The target is polynucleotide kinase/phosphatase from Straboviridae, possibly a single domain of it.

Target sequence: MNLKQPSNKLRMITHMHSSNDQALSKSKVIFLDIDGVLNSQRSCFNDDLSTYCRFGYIGTNELARFHKLLEDTNAKVVLISSWANPRDKNRESEIAEVLNIEVYDTIASTGGGRQRGYHVMDYVNEHNLEHWVVIEDSIQHYVYEMDYHFVNVNGLIGLTHYDCELAKNILE

Starting minibinder sequence: MITKEEQKKRFKEFLKKNGIKDPEVKSDTEPNFIEFVFKGIYYALFQKPDGSIVLYNLTKKEVIDEEQ

In silico complex, binder last:
């Protein structure tokens, strides 16, 4: 056994990361905020339009439109929501369960303002993403580097059919 | 508490006030919310928690009209 062959182990690890990054780079990725997107000021105040979980409200119709978007695109979801914490995978799994979606990853949503946008761009660049979109209700999180990869949802309304069409077009 | 028929009437009158006739409906299955297309533009017509009705241009991201 040659312990000095860390280069071989490093090549395997680097190759795995490179191969995994290449696989993700070909996937469609949605960076998803939840508050103001999968719920809204309109739906949160109406028990017929939302349900409540320990993280917050879930807008029934906003979520249904998001499920349809996922069905149409087969996109992977990366959470950028204050519901989530990238260091807490149990919480990520619970969010995935209550939304009835698969969650591929979670990144930091902390720092406010443009910090959230820079967290997204770091992830995009790290994984060489080619097909991605941010779905978010706050324009303050937009950064120039995102270019057209940003769907600004109106937080009074939540995710609409129009927003989903924009996202689909961006992901193609 | 107003009935579904009364709310539909309010929405219909508000669209008429704004010159919107025979919109292409994209979503109308939830109460107090209609998403539609008119002359190539996407709109949302919805009621806010305070009861006011808003016509919003989704394409241009601007409020067209609001009524208490």

All the structures and binding outcomes that follow are computed predictions, and none has been measured.

Trial 1 makes two substitutions in the binder, S27D and K61Q, and the variant ranks about level with the starting design, our incumbent. S27, on the first strand, only grazes the target's R65, whereas the negatively charged aspartate forms a salt bridge with it. Meanwhile, the backbone of binder P31 loses its hydrogen bond to target R42, so gain and loss may cancel. On the fifth strand, Q61 keeps the lysine's hydrogen bond to the backbone of target N152. Neither substitution is kept.

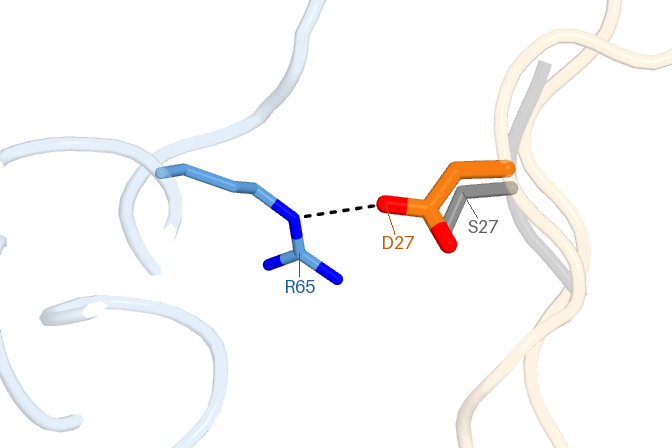
S27D beside target R65, with the old side chain in gray, the new one in orange and the target in blue. The close-ups each come from a single predicted structure, whose polar contacts are dashed; the text goes by what most predictions agree on, which may be fewer bonds.

Trial 2 takes K61Q alone, and predicted affinity hardly moves. Lysine and glutamine can both donate a hydrogen bond, and both reach the backbone of target N152. This suggests that the contact does not need a positive charge. The incumbent stays.

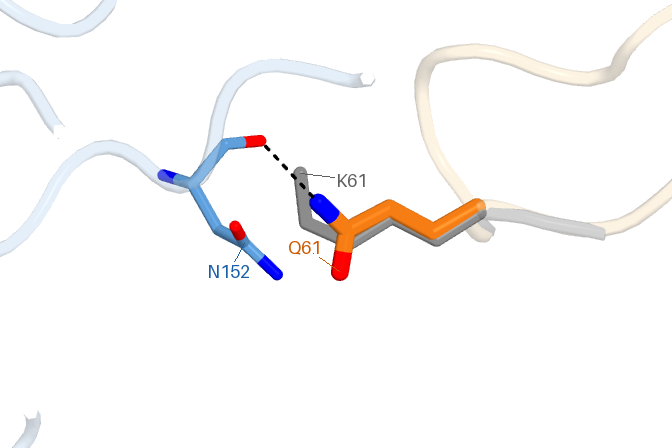
K61Q beside target N152.

Trial 3 pairs P49K with K61Q, and the ranking is essentially unchanged. The binder's loop proline lies at the edge of target Q41, while the longer lysine donates a hydrogen bond to the backbone of target C44. Q61 behaves as before, but binder F46 loses its packing against target L156. Again a new contact comes with a loss elsewhere, and we carry nothing forward.

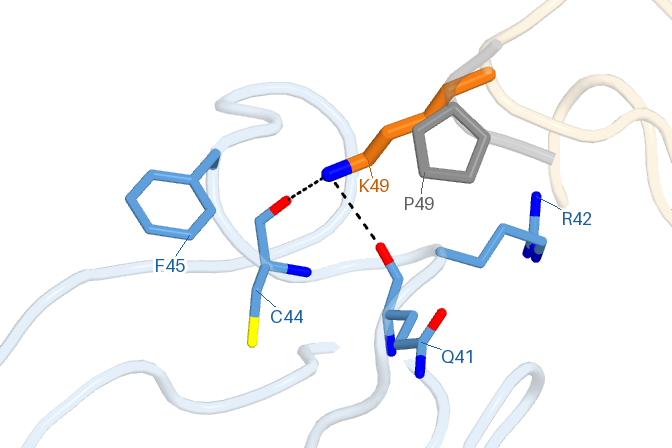
P49K with target Q41, R42, C44 and F45.

In trial 4, the substitutions are E35K and Y42K, and the design comes out far behind in the prediction. In the incumbent, E35 on the second strand rests against target T160 and H161 and hydrogen bonds to the backbone of H161 and Y162. The binder's Y42, on the third strand, lies against that same Y162. The variant cannot be placed reliably, so we have no new contacts to read. Lysine cannot accept hydrogen bonds as glutamate does, and it lacks tyrosine's flat ring, so either substitution could be responsible.

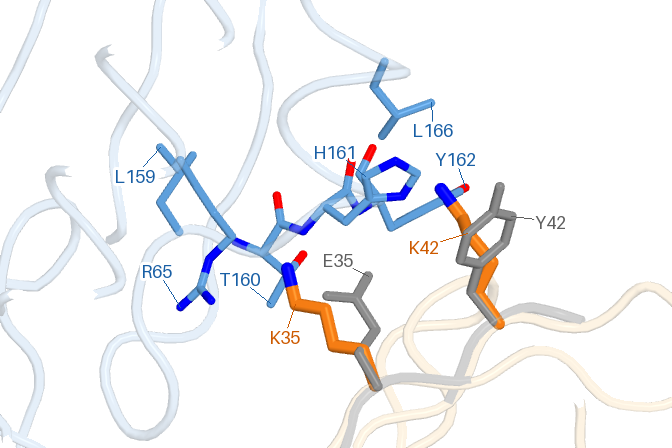
E35K and Y42K laid onto the incumbent's pose, with target residues including T160, H161 and Y162.

Trial 5 combines E35N with Y56F, and the modelled interaction gets much weaker. The binder's Y56, on the fourth strand, hydrogen bonds to target N154 and sits against N154 and I157. The variant docks differently, with N35 against target L166 and F56 against target Y148. Asparagine is shorter than glutamate and uncharged, and phenylalanine lacks the tyrosine hydroxyl. The original polar groups plausibly help set the binder's position, though we cannot separate their roles.

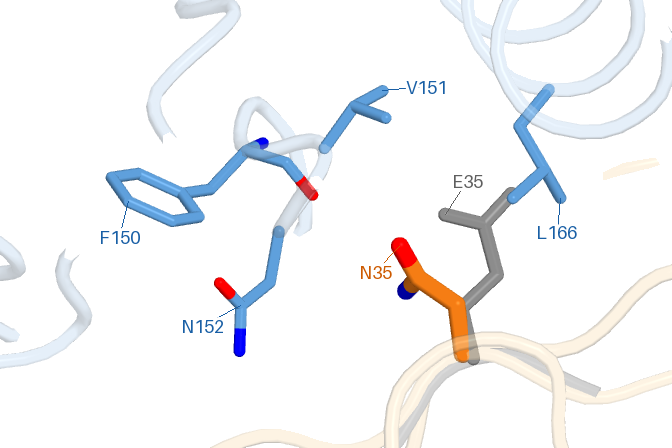
E35N with the old binder laid onto the new pose, near target F150, V151, N152 and L166.

Trial 6 tests S27D by itself, and it ranks neither noticeably higher nor lower. As in trial 1, the salt bridge to target R65 appears, and the hydrogen bond from the backbone of binder P31 to target R42 disappears. That exchange therefore does not depend on K61Q. The starting design is still the incumbent.

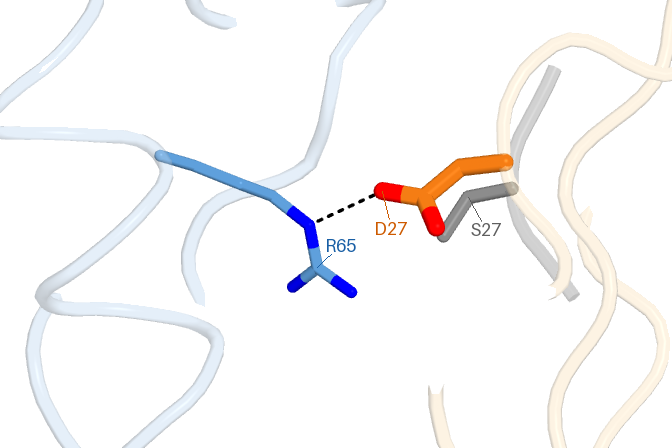
S27D on its own, beside target R65.

With F33I in trial 7, predicted affinity falls sharply. The phenylalanine, on the binder's second strand, lies against target R42 and I157, and the smaller, branched isoleucine reaches only R42. Binder L58 also comes away from target T160, while binder P49 picks up contact with R42. In this variant, looser packing around I157 and T160 may contribute to the drop. The incumbent stands.

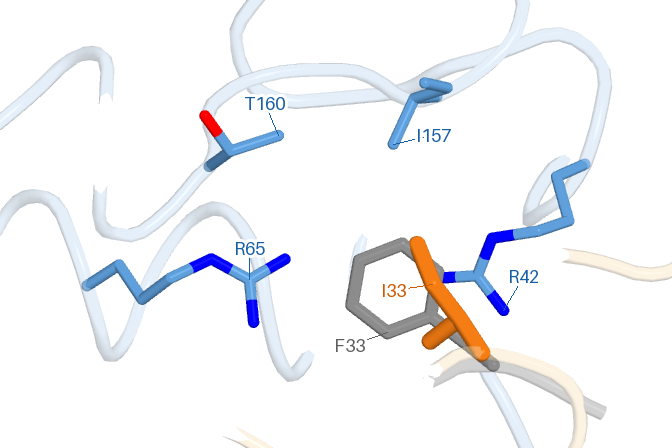
F33I among target R42, R65, I157 and T160.

Trial 8 combines Q7M with F33I, and the design comes out ahead in the prediction, becoming the new incumbent. I33 still touches only target R42, and position 7, in the binder's first helix, has no lasting target contact as either glutamine or methionine. The gains appear elsewhere: binder M1 settles against target N46 and L49, and binder N32 hydrogen bonds to the backbone of target R42. In exchange, binder P31 gives up its hydrogen bond to R42 and its packing against L49, and binder F46 leaves R42.

Compare this with trial 7. The only difference is Q7M, so a residue without a steady contact of its own turns a large predicted loss into a gain. Perhaps methionine alters how the helix and the nearby chain end sit, but the contacts do not establish a mechanism. Both substitutions go forward.

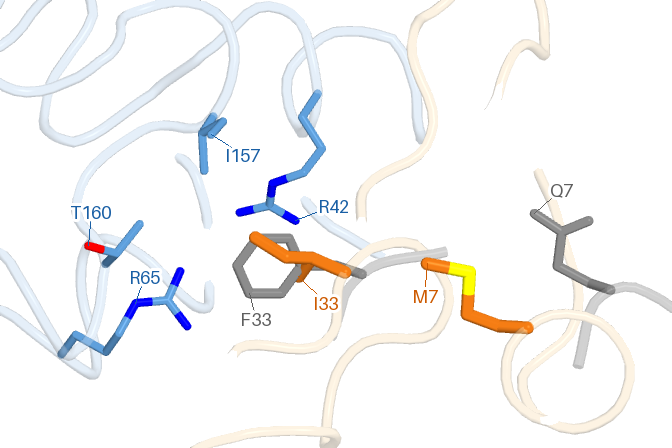
F33I and Q7M, with target R42, R65, I157 and T160.

Trial 9 introduces E30Y, which ranks worse than the new incumbent. This binder loop glutamate forms salt bridges with target R42 and R65, hydrogen bonds to N61, and rests against L49 and N61. Tyrosine preserves the packing but loses those polar interactions. Binder E35 gains a salt bridge with R65, apparently too little to compensate. A negative charge seems to suit this spot between the arginines, even with the target's acidic E62 close by, and E30 stays.

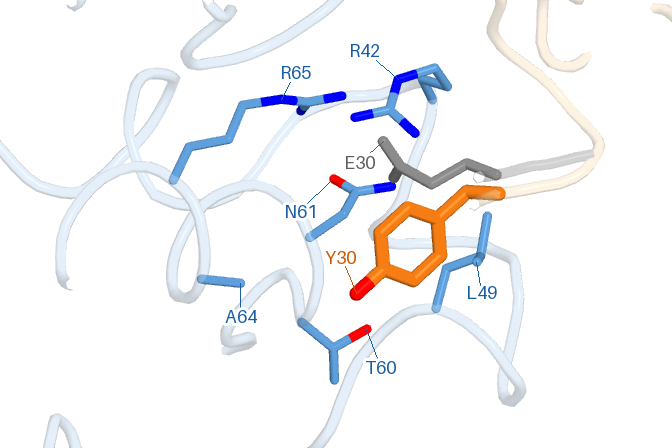
E30Y with target residues including R42, L49, N61 and R65.

Trial 10 tries P49K alone, and the modelled interaction is about as strong as before. The proline's glancing contact with target Q41 gives way to lysine lying against target F45. Lysine has now found different partners in two backgrounds without a clear benefit, suggesting that this loop position contributes little. We keep the proline.

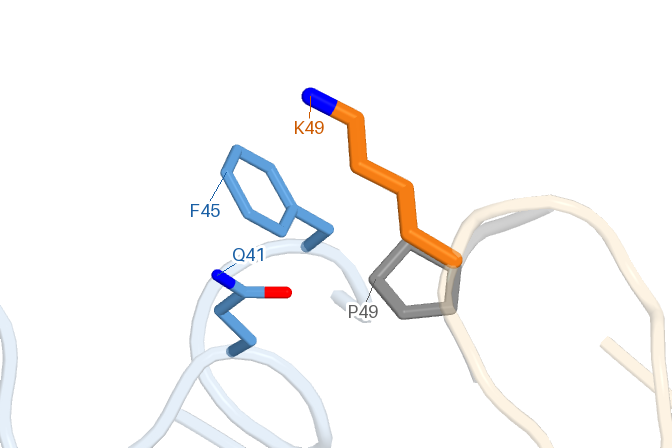
P49K near target Q41 and F45.

Trial 11 puts S27D into the incumbent, and predicted affinity rises. Where serine merely brushes target R65, aspartate forms a salt bridge, and this time it also hydrogen bonds to target H161 and rests against it. Why does the outcome differ from trial 6? The added H161 contact is one likely reason. Another is that the hydrogen bond from binder P31, forfeited in that trial, is already absent here. The value of a substitution can depend on the sequence around it, and the incumbent now carries Q7M, S27D and F33I.

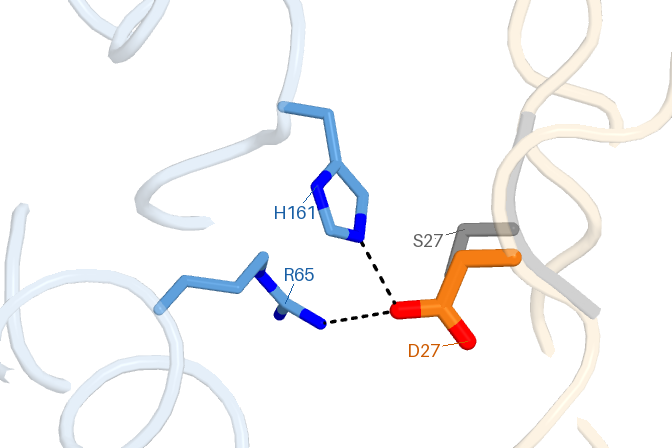
S27D with target R65 and H161.

In trial 12, M1Y comes together with I33V, and the variant ranks lower. At the start of the binder chain, methionine lies against target N46 and L49. Tyrosine keeps N46 and adds a hydrogen bond to the backbone of target F45, but loses L49. V33 still touches target R42, though with a smaller side chain. The cost could come from losing the hydrophobic contact with leucine, from trimming position 33, or from both. Neither is adopted.

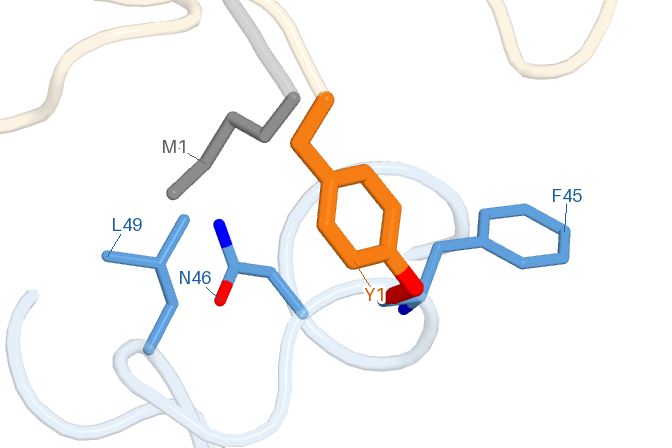
M1Y with target F45, N46 and L49.

Trial 13 makes D28E and I33L, and the prediction is roughly a tie. Binder position 28 is in a loop and has no persistent target contact with either acid. L33 keeps target R42 and also reaches I157, as the original phenylalanine does. Restoring that contact brings no evident advantage in this pairing, so the incumbent is unchanged.

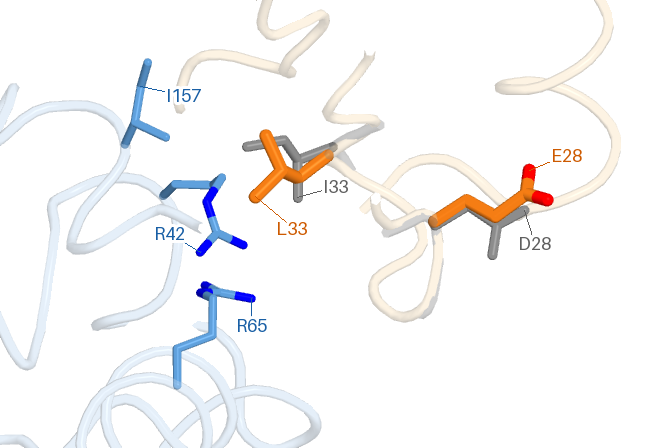
I33L and D28E, with target R42, R65 and I157.

Trial 14 pairs E35N with F46L, and the design ranks far worse. No dependable pose emerges for the variant. In the incumbent, E35 holds the backbone of target H161 and Y162, and F46, on the third strand, covers target I157. Every variant that replaces E35 has fallen far behind, which points to that glutamate as an anchor. But each carries a second substitution, and here the loss of the aromatic ring may matter too.

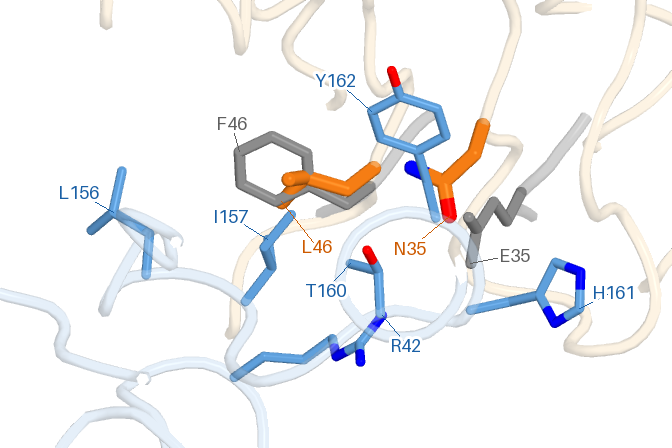
E35N and F46L, with target R42, L156, I157, T160, H161 and Y162.

For trial 15 we have K26H and I33W, and predicted affinity falls steeply. On the binder's first strand, H26 leans on target H161, which lysine only skims. The large W33 spreads across target R42, R65, I157 and T160, and binder N32, F46 and Q47 gain contacts with R42. Yet binder M1 leaves target N46 and L49, and binder D27 loses its hydrogen bond to H161. Tryptophan may shift the binder, or histidine may disturb its neighbour D27. Either way, added contacts do not guarantee a better prediction, and both substitutions are dropped.

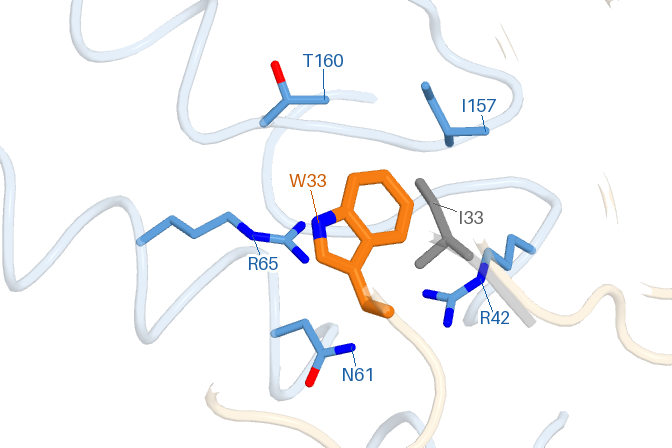
I33W among target R42, N61, R65, I157 and T160.

Trial 16 combines D22N with the reversal D27S, and the modelled interaction gets weaker. Binder loop position 22 makes no stable target contact before or after. Serine at 27 gives up the salt bridge to target R65 and the contacts with H161, and binder T59 comes off target Y162. This mirrors trial 11, making the loss of D27 the likelier cause, although D22N may contribute. Both aspartates stay.

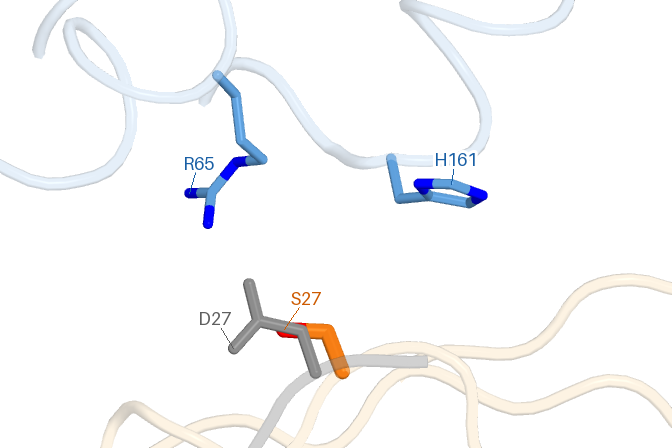
D27S with target R65 and H161.

Trial 17 changes two binder loop residues, with P31A and T59Q, and ranks about the same as the incumbent. The proline has only a marginal contact with target L49 by now, and alanine makes no consistent one. Glutamine lies against target Y162 just as threonine does. Both substitutions appear tolerated, and neither is retained.

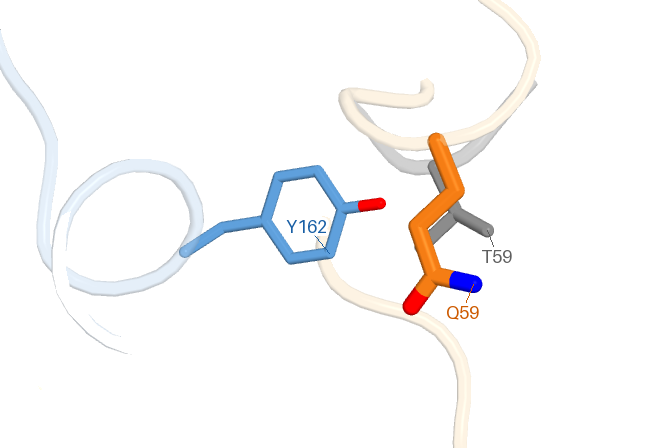
T59Q beside target Y162.

Trial 18 makes A44Y, and the design comes out far behind in the prediction. The alanine, on the binder's third strand, just reaches target I157. With tyrosine the placement of the binder is uncertain, so new contacts cannot explain the result. A reasonable inference is that the ring is too large for the space between the binder's sheet and the target.

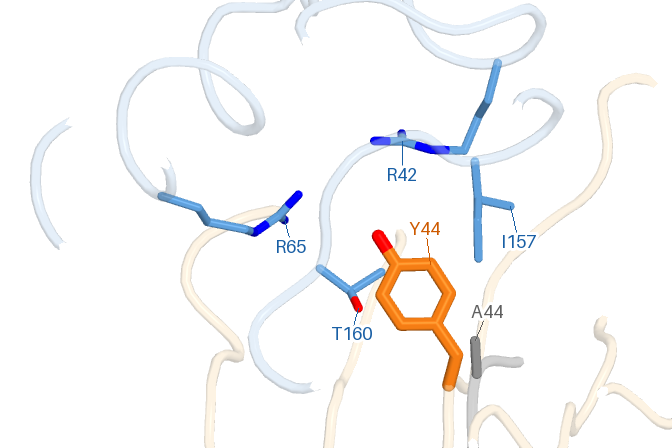
A44Y with target R42, R65, I157 and T160.

The best design overall is therefore the incumbent from trial 11, carrying Q7M, S27D and F33I. It ranks far higher than the starting design, and its interface is predicted with confidence.

Final minibinder sequence: MITKEEMKKRFKEFLKKNGIKDPEVKDDTEPNIIEFVFKGIYYALFQKPDGSIVLYNLTKKEVIDEEQ

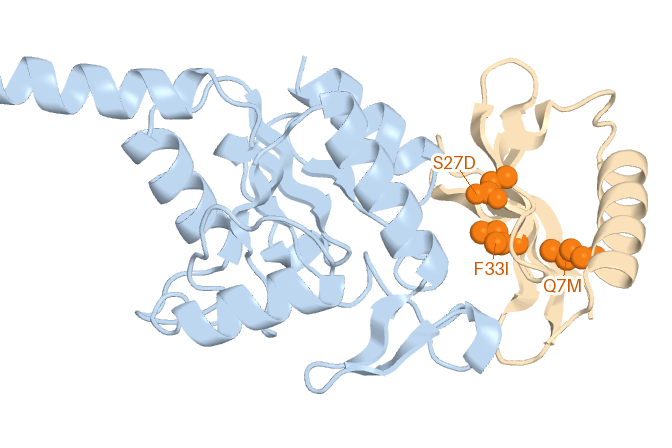
The whole final complex, with the target in pale blue, the binder in pale orange and the side chains that differ from the start as orange spheres.

So what does this target want from a binder? The predictions favor well-placed acidic side chains: E30 between target R42 and R65, D27 reaching target R65 and H161, and E35 against the backbone of target H161 and Y162. Single substitutions support the first two, with D27 helping only once Q7M and F33I are present. The case for E35 rests on paired substitutions.

Around those charges, the favored design uses hydrophobic and aromatic packing. Binder M1 meets target N46 and L49, binder F46 and Y56 cover target I157, and binder Y42, L58 and T59 gather at target Y162. Binder N32, Y56 and K61 add hydrogen bonds to target R42, N154 and N152, respectively. At binder position 33, the predictions favor a medium-sized hydrophobic side chain together with methionine at 7, while positions 49 and 61 tolerate the alternatives tried.

The predictions argue against removing the interface acids, putting a bulky residue at binder position 44, or making F33I without Q7M. More tentatively, because these come in pairs, they disfavor valine or tryptophan at 33 and the replacements tried for binder M1, Y42, F46 and Y56.